The target is a bacterial DUF3135 domain-containing protein.

Target sequence: MPKSSKRRDLPDESELAVNPSVWLRWYEQHLRQVHQEWAQRRRVAREDLELLLFDRSDLERTLKGLPNALSPAERRKLAKLDETLKQLAPAIRAAIPDLAEMRKSLDIPQSHWWWFLPEERTEG

Starting binder: MTEEEFNLGQFLLMQLVAVERLVRIFKYHLKKAKSEEEIEKIKKSFRKNMLKIIKDIEKKIEKTKNKEFKEILIKFLEEVIKTAEKELAQ

Folding the sequences together gives this model.
Amino acid sequence: MPKSSKRRDLPDESELAVNPSVWLRWYEQHLRQVHQEWAQRRRVAREDLELLLFDRSDLERTLKGLPNALSPAERRKLAKLDETLKQLAPAIRAAIPDLAEMRKSLDIPQSHWWWFLPEERTEG
Amino acid sequence: MTEEEFNLGQFLLMQLVAVERLVRIFKYHLKKAKSEEEIEKIKKSFRKNMLKIIKDIEKKIEKTKNKEFKEILIKFLEEVIKTAEKELAQ
């Protein structure tokens, strides 16, 4: 029903206020869960990693529209979380061996570096 | 715009994005699946994740006092359920 009846004046897509702090909290919660699971079990469900990569992409989309919405403390938190995400490169490589095909099929922007983590330069 | 109206818009956008990404991932996996066993696992995972979204919307409906906003949420929930049923039927 997101495009159904207009019983009230709902903001259209260009007017929707997106709260990056809410998206940051979602990203943090999922990342910590996945990272803890990886540290404990050496294996993380592929779907959890897929959703996590999308969480970060969705956060980035909100930040592109509202670049100053995060406080300095929230920006520092995001930087730390991104370092934790990078530590999951081995988990992503193991769980999503077809990541390159997947991101191409899903039209993931090249600026979303987290979809390229298993391919970071280790051998030129 | 009221704070409640703003929060409703935020909630709806987040759920819409979550549904759209799940459908995109589901279709990708179905396209790649090579056996009925894989298809059933993919459908089971999709159903589980869609149920989480459905439960989140139901909780939001219960917490929403404004009747007009509650009606919007109910209609959104109906569309999410229809989407899940449509995708699982393929």
């Amino acid at each position: 029903m997101p495009k159904s009846s207009k019983r009230r004046d709902l903001p259209d897509e260009s007017e929707l206020a997106v709260n990056p702090s809410v998206w940051l909290r979602w990203y943090e919660q999922h990342l910590r869960q996945v990272h803890q699971e990886w540290a404990q079990r050496r294996r993380v469900a592929r779907e959890d990693l897929e959703l996590l990569l999308f969480d970060r992409s969705d956060l980035e989309r909100t930040l592109k529209g509202l670049p100053n919405a995060l406080s300095p403390a929230e920006r520092r938190k995001l930087a730390k979380l991104d370092e934790t995400l990078k530590q999951l490169a081995p988990a992503i490589r193991a769980a999503i061996p077809d990541l390159a095909e997947m991101r191409k099929s899903l039209d993931i922007p090249q600026s979303h570096w987290w979809w390229f983590l298993p391919e970071e330069r280790t051998e030129g | 715009m009221t704070e409640e109206e703003f929060n409703l818009g935020q909630f709806l956008l987040m759920q819409l994005v979550a549904v759209e990404r799940l459908v995109r991932i589901f279709k990708y996996h179905l396209k790649k699946a090579k056996s009925e066993e894989e298809i059933e696992k993919i459908k089971k995972s999709f159903r589980k994740n869609m149920l989480k979204i459905i439960k989140d919307i139901e909780k939001k409906i219960e917490k929403t006092k404004n009747k007009e906003f509650k009606e919007i949420l109910i209609k959104f929930l109906e569309e999410v359920i229809k989407t899940a049923e449509k995708e699982l039927a393929q």

All structures and outcomes here are computed, so "stronger" and "weaker" describe predictions, not measured affinities.

Round 1 makes the change H29→Y in the binder's first helix. H29 rests against target R46 and hydrogen-bonds to E50. What does a larger ring do here?

Prediction: Binding is much weaker, and the starting design remains the parent sequence. Y29 hydrogen-bonds to both residues, but the binder shifts on the target, suggesting that tyrosine is too bulky for the original fit.

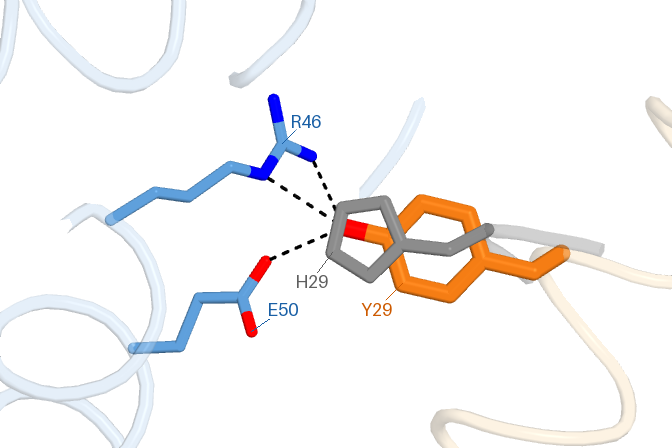
H29→Y beside target R46 and E50, with the old side chain gray, the new one orange and target residues blue. Each close-up shows one of several predicted models, with close polar atoms joined by dashes; the description keeps to bonds found in a majority of the models.

Round 2 tries Q10→V, also in helix 1. Q10 lies against target V18 and N19 and hydrogen-bonds to the N19 backbone. How does a short hydrophobic residue compare?

Prediction: Affinity is lower, so Q10 stays. Valine makes no lasting contact, the binder moves, and its L13 loses target V18. Glutamine's reach and amide probably help secure this target loop.

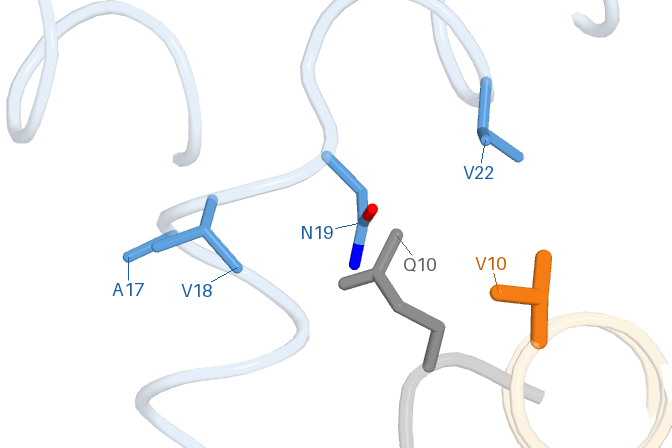
Q10→V near target A17, V18, N19 and V22.

Round 3 combines Y28→E, H29→Y and A33→S. Y28 in helix 1 hydrogen-bonds to target D98 and lies against M102 and S105, H29 meets R46 and E50, and the loop residue A33 is off the interface. What follows?

Prediction: Binding is far weaker, and the set is dropped. The binder cannot be placed reliably. H29→Y was costly alone, and an acid near target D98 may add to the damage.

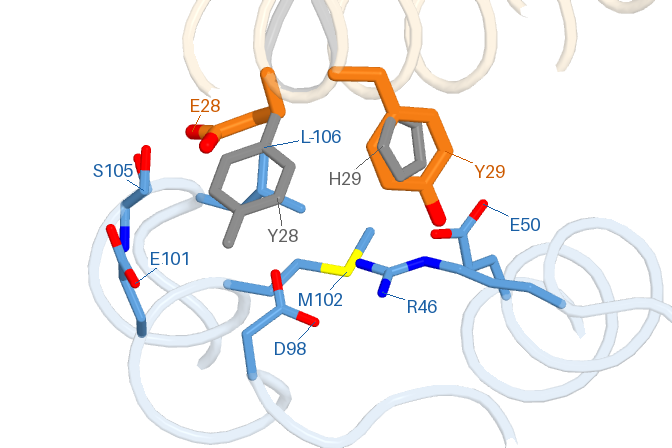
Y28→E and H29→Y, overlaid on the parent's pose, near target R46, E50, D98 and M102.

Round 4 pairs E20→Q, at a helix 1 position without lasting target contact, with H29→N. What happens when an amide replaces histidine against target R46 and E50?

Prediction: Affinity is essentially unchanged, and the parent sequence stays. N29 hydrogen-bonds to both residues, while Q20 remains uninvolved. A compact polar side chain seems sufficient at 29.

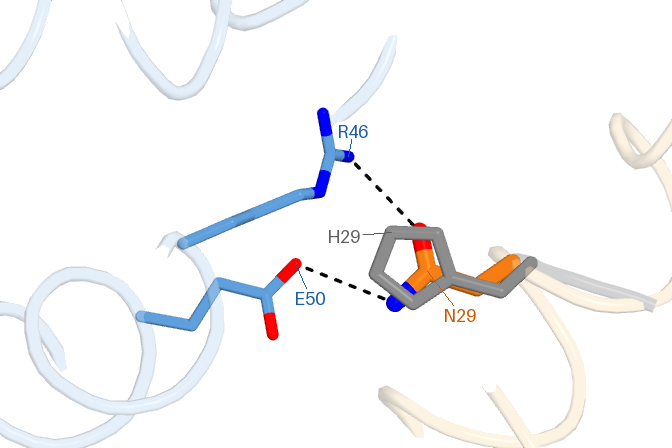
H29→N beside target R46 and E50.

Round 5 brings Y28→Q and K75→Q. The tyrosine engages target D98, M102 and S105, whereas K75 in helix 3 has no regular partner on the target. How do the glutamines fare?

Prediction: Affinity is much lower, and neither is kept. No trustworthy bound arrangement emerges. Losing the ring's broad surface is the likelier cause, though K75→Q is not tested separately.

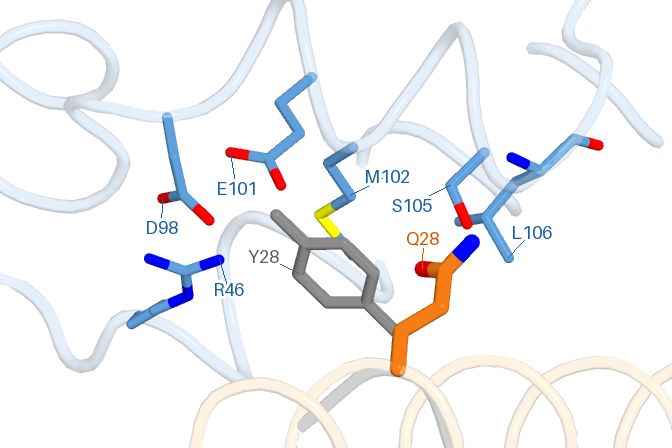
Y28→Q, superimposed on the parent's pose, near target D98, M102 and S105.

Round 6 tests R21→L in helix 1. R21 touches target L51 and F54 and forms salt bridges with D55 and D58. What does leucine make of this mixed surface?

Prediction: Binding weakens sharply, so R21 remains. Leucine keeps only F54, and the binder shifts, losing contacts that include the hydrogen bond from its R24 to the target L106 backbone. A purely hydrophobic group may sit poorly beside the aspartates.

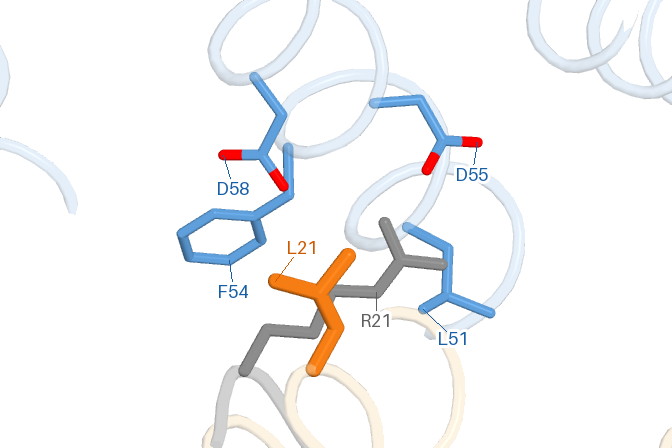
R21→L among target L51, F54, D55 and D58.

Round 7 introduces E79→W in helix 3, where the glutamate has no persistent target contact. Does a large aromatic residue make a difference?

Prediction: Affinity is about the same, and the change is left behind. W79 reaches target K6, but this peripheral contact apparently adds little.

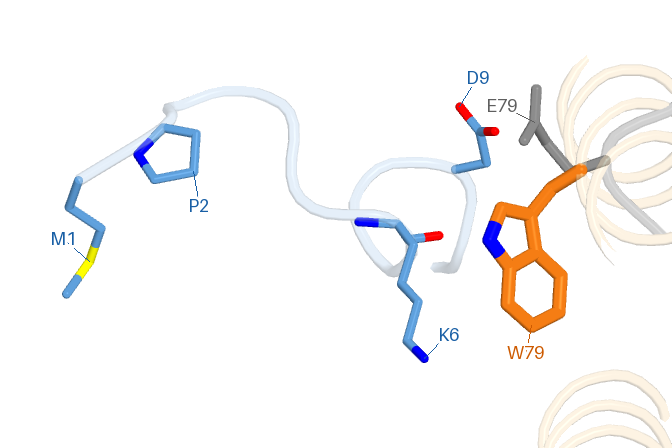
E79→W near target M1, P2, K6 and D9.

Round 8 makes I42→A in helix 2. The isoleucine does not engage the target. What comes of shortening it?

Prediction: Binding is stronger, and this design becomes the parent sequence. A42 is also off the interface, so contacts do not explain the gain.

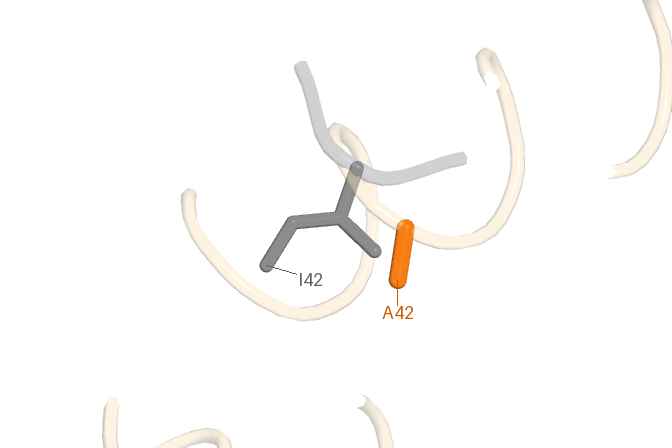
I42→A, with no target residue close enough to show.

Round 9 joins M14→L and A18→I in helix 1. M14 lies against target V18, V22, W23 and W26, while A18 has no stable contact. How does the pair perform?

Prediction: Affinity holds roughly level, and the parent sequence is retained. L14 keeps the tryptophans, and I18 reaches target W26 and L51. However, the binder shifts and its I25 loses target M102, among other contacts, so gains and losses may cancel.

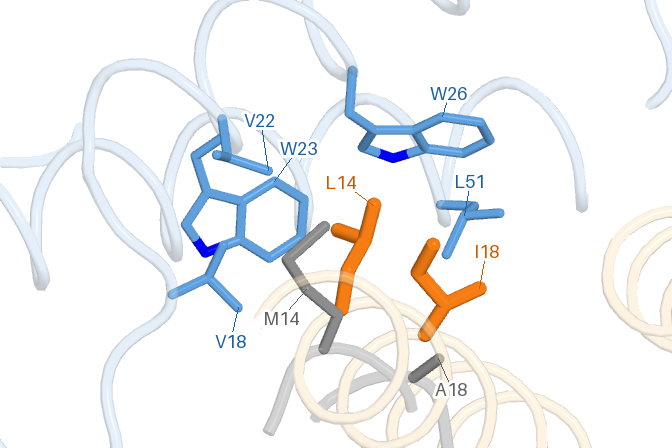
M14→L and A18→I near target V22, W23, W26 and L51.

Round 10 tries N49→Q in helix 2, where asparagine only grazes target E47 and L51. What does extra length bring?

Prediction: Affinity is lower, and N49 stays. Q49 meets target E47 and hydrogen-bonds to D48, but binder V17 loses target D58. The new contacts may come at the expense of helix 1's fit.

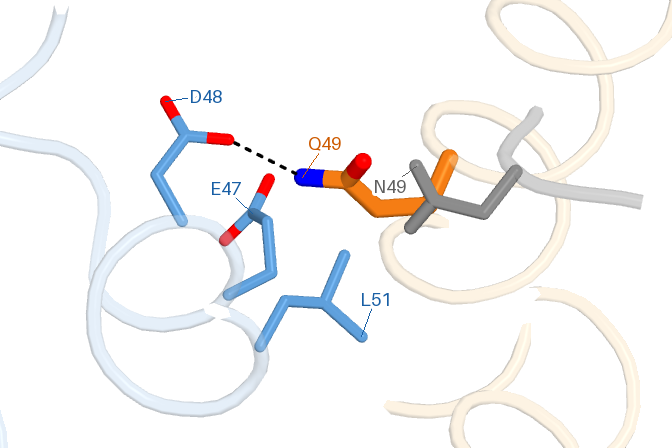
N49→Q beside target E47, D48 and L51.

Round 11 tests R21→Y. In the current parent, arginine touches target F54 and pairs with D55 and D58. How does a ring with a hydroxyl compare?

Prediction: Binding is much weaker, and the change is discarded. Y21 contacts F54 and D58, hydrogen-bonding to the former's backbone and to the latter, while binder Q10 loses target V18. Like leucine, a largely hydrophobic residue seems ill suited to this acidic edge.

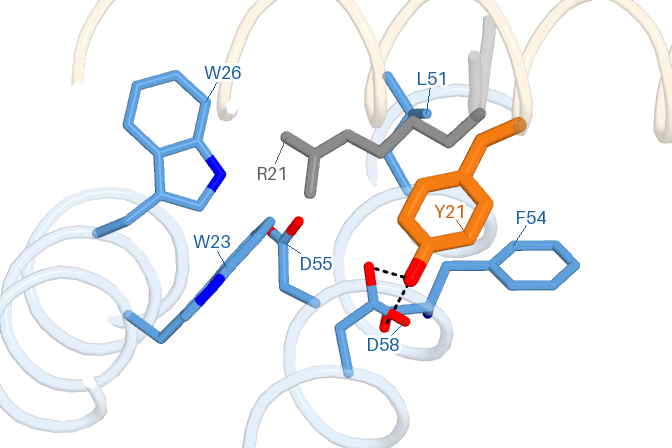
R21→Y near target F54, D55 and D58.

Round 12 makes Q10→A, replacing the side chain that touches target V18 and hydrogen-bonds to the N19 backbone. What does a methyl group do here?

Prediction: Affinity falls, so the parent keeps Q10. Alanine, like valine, fails to engage the loop, supporting the need for reach and a polar tip.

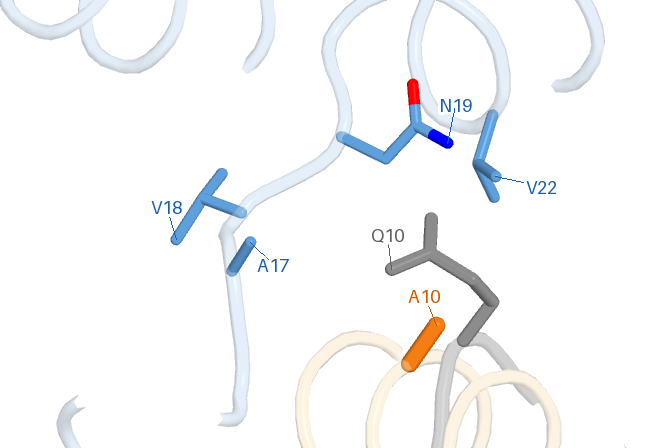
Q10→A near target A17, V18 and N19.

Round 13 combines V19→M in helix 1, Y28→D and K86→E in helix 3. Of these, only Y28 has lasting contacts, with target D98, M102 and S105. What is the effect?

Prediction: Binding is far weaker, and all are dropped. Again no dependable placement is found. Every variant lacking a ring at 28 has ended this way, which implicates that loss, although each carries other changes.

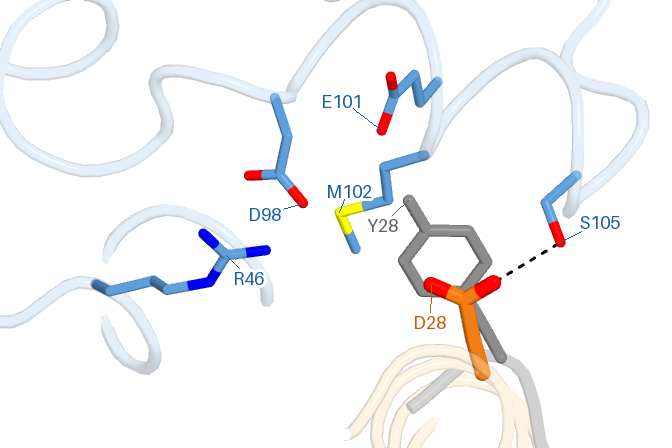
Y28→D near target D98, M102 and S105.

Round 14 makes M14→L, V17→T and R21→D along helix 1. M14 touches target V18, V22, W23 and W26, V17 meets L16, W23 and D58, and R21 contacts F54 and pairs with D55 and D58. Where does this leave binding?

Prediction: Affinity is higher, and all three changes enter the parent sequence. L14 retains W26, T17 retains W23 and D58, and binder Q10 gains contact with target N19. D21 touches F54 but sits near the like-charged D58, so the contacts offer no clear explanation and no single change earns the credit. Arginine's salt bridges are evidently dispensable in this combination.

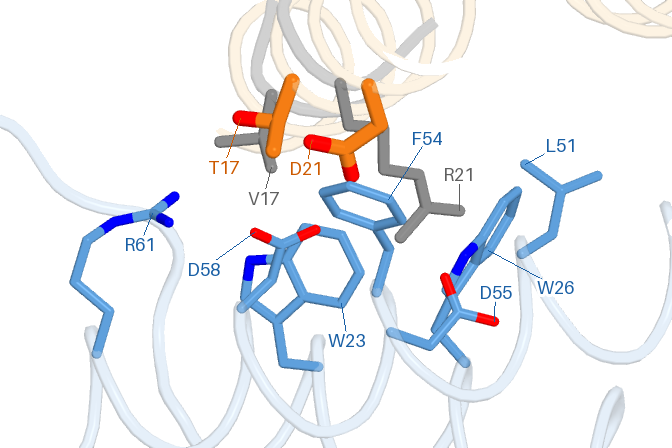
R21→D and V17→T near target W23, F54, D55 and D58.

Round 15 pairs D21→R with Y28→F. D21 lies by target F54 and D58, and Y28 hydrogen-bonds to D98 while touching M102 and S105. What happens with arginine back and the hydroxyl gone?

Prediction: Binding is weaker, and the parent sequence stands. R21 regains the D58 salt bridge, and F28 lies against target E101, M102 and S105, but the D98 hydrogen bond disappears and the binder moves. The hydroxyl may matter, though either change could be responsible.

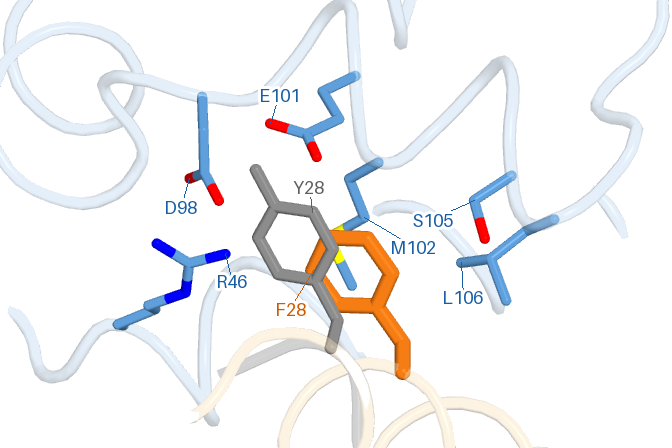
Y28→F near target D98, E101, M102 and S105.

Round 16 brings Q10→V, L14→P and H29→N. Q10 now hydrogen-bonds to the backbone of target A17 and N19, L14 rests on W26, and H29 meets R46 and E50. How does this set fare?

Prediction: Affinity drops steeply, and none is kept. V10 touches target V22 but loses the hydrogen bonds, P14 contacts W23 and W26, N29 bonds to R46 and E50, and the binder shifts. Valine was unfavorable alone, and proline probably distorts helix 1.

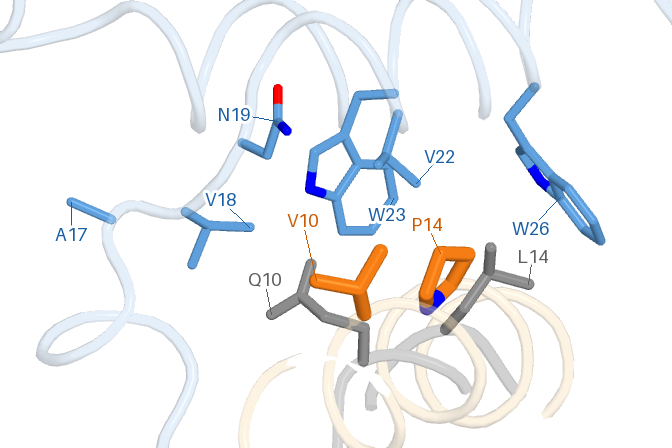
Q10→V and L14→P near target A17, N19, V22, W23 and W26.

Round 17 tries L14→R and T17→S. L14 contacts target W26, and T17 contacts W23 and D58. What do a longer residue and a smaller one do together?

Prediction: Binding is little changed, so the parent sequence stays. R14 lies along both tryptophans and forms a salt bridge with target D55, while S17 only brushes its partners. Arginine's long stem may stand in for leucine, with its gains offsetting lost contact elsewhere.

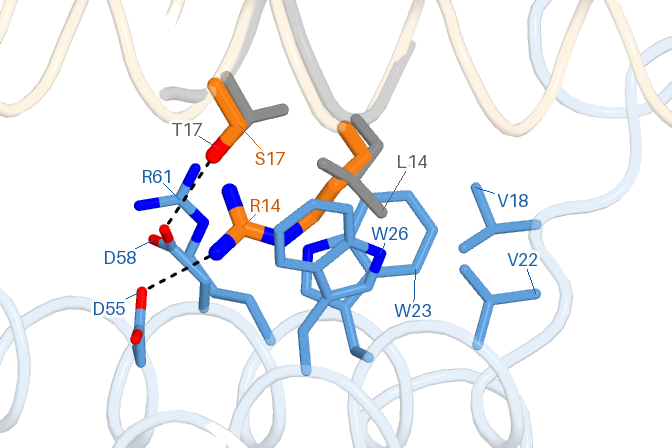
L14→R and T17→S near target W23, W26, D55 and D58.

Round 18 combines L13→G and Q15→R in helix 1. L13 sits against target L16, A17 and V18, and Q15 skims W26. What results?

Prediction: Affinity is higher, and both changes are kept. G13 and R15 make only faint contact, but binder L12 now meets target L16 and binder E5 pairs with target R8, while binder R24 comes near the like-charged target R61. Removing leucine may let the helix settle differently, though neither change is isolated.

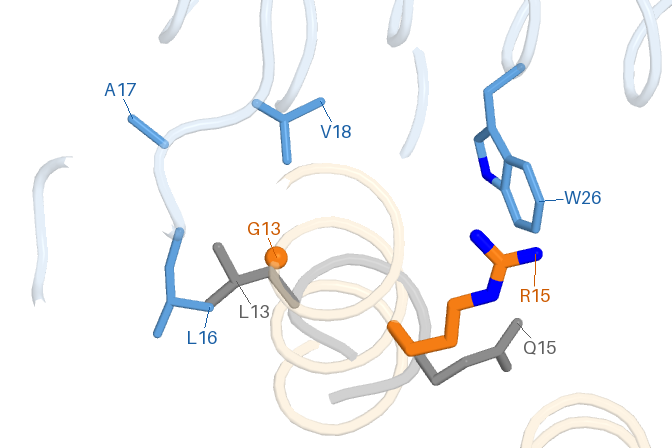
L13→G and Q15→R near target L16, A17, V18 and W26.

This design is the best overall, with a confidently modelled interface and much stronger predicted binding than the start. It carries L13→G, M14→L, Q15→R, V17→T, R21→D and I42→A.

Final binder: MTEEEFNLGQFLGLRLTAVEDLVRIFKYHLKKAKSEEEIEKAKKSFRKNMLKIIKDIEKKIEKTKNKEFKEILIKFLEEVIKTAEKELAQ

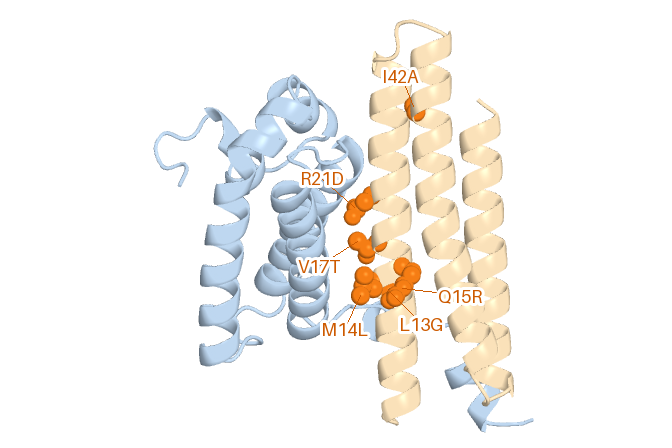
The final complex, with the target pale blue, the binder pale orange and the changed side chains as orange spheres.

The predictions favor an interface carried by binder helix 1. At one end, they favor glutamine at 10 to hydrogen-bond with the target's A17–N19 loop, and a side chain with hydrocarbon surface at 14 against W23 and W26. At the other, they favor tyrosine at 28 against D98 and M102, and a compact polar residue at 29 by R46 and E50. In between, binder I25 covers target L51, F54 and M102, though it is never varied. Position 21 accepts arginine or, alongside L14 and T17, aspartate.

The predictions argue against short hydrophobic residues at 10, leucine or tyrosine at 21, tyrosine at 29 and glutamine at 49, and probably against proline at 14 or losing the ring at 28. Added contacts alone do not ensure stronger predicted binding to this target.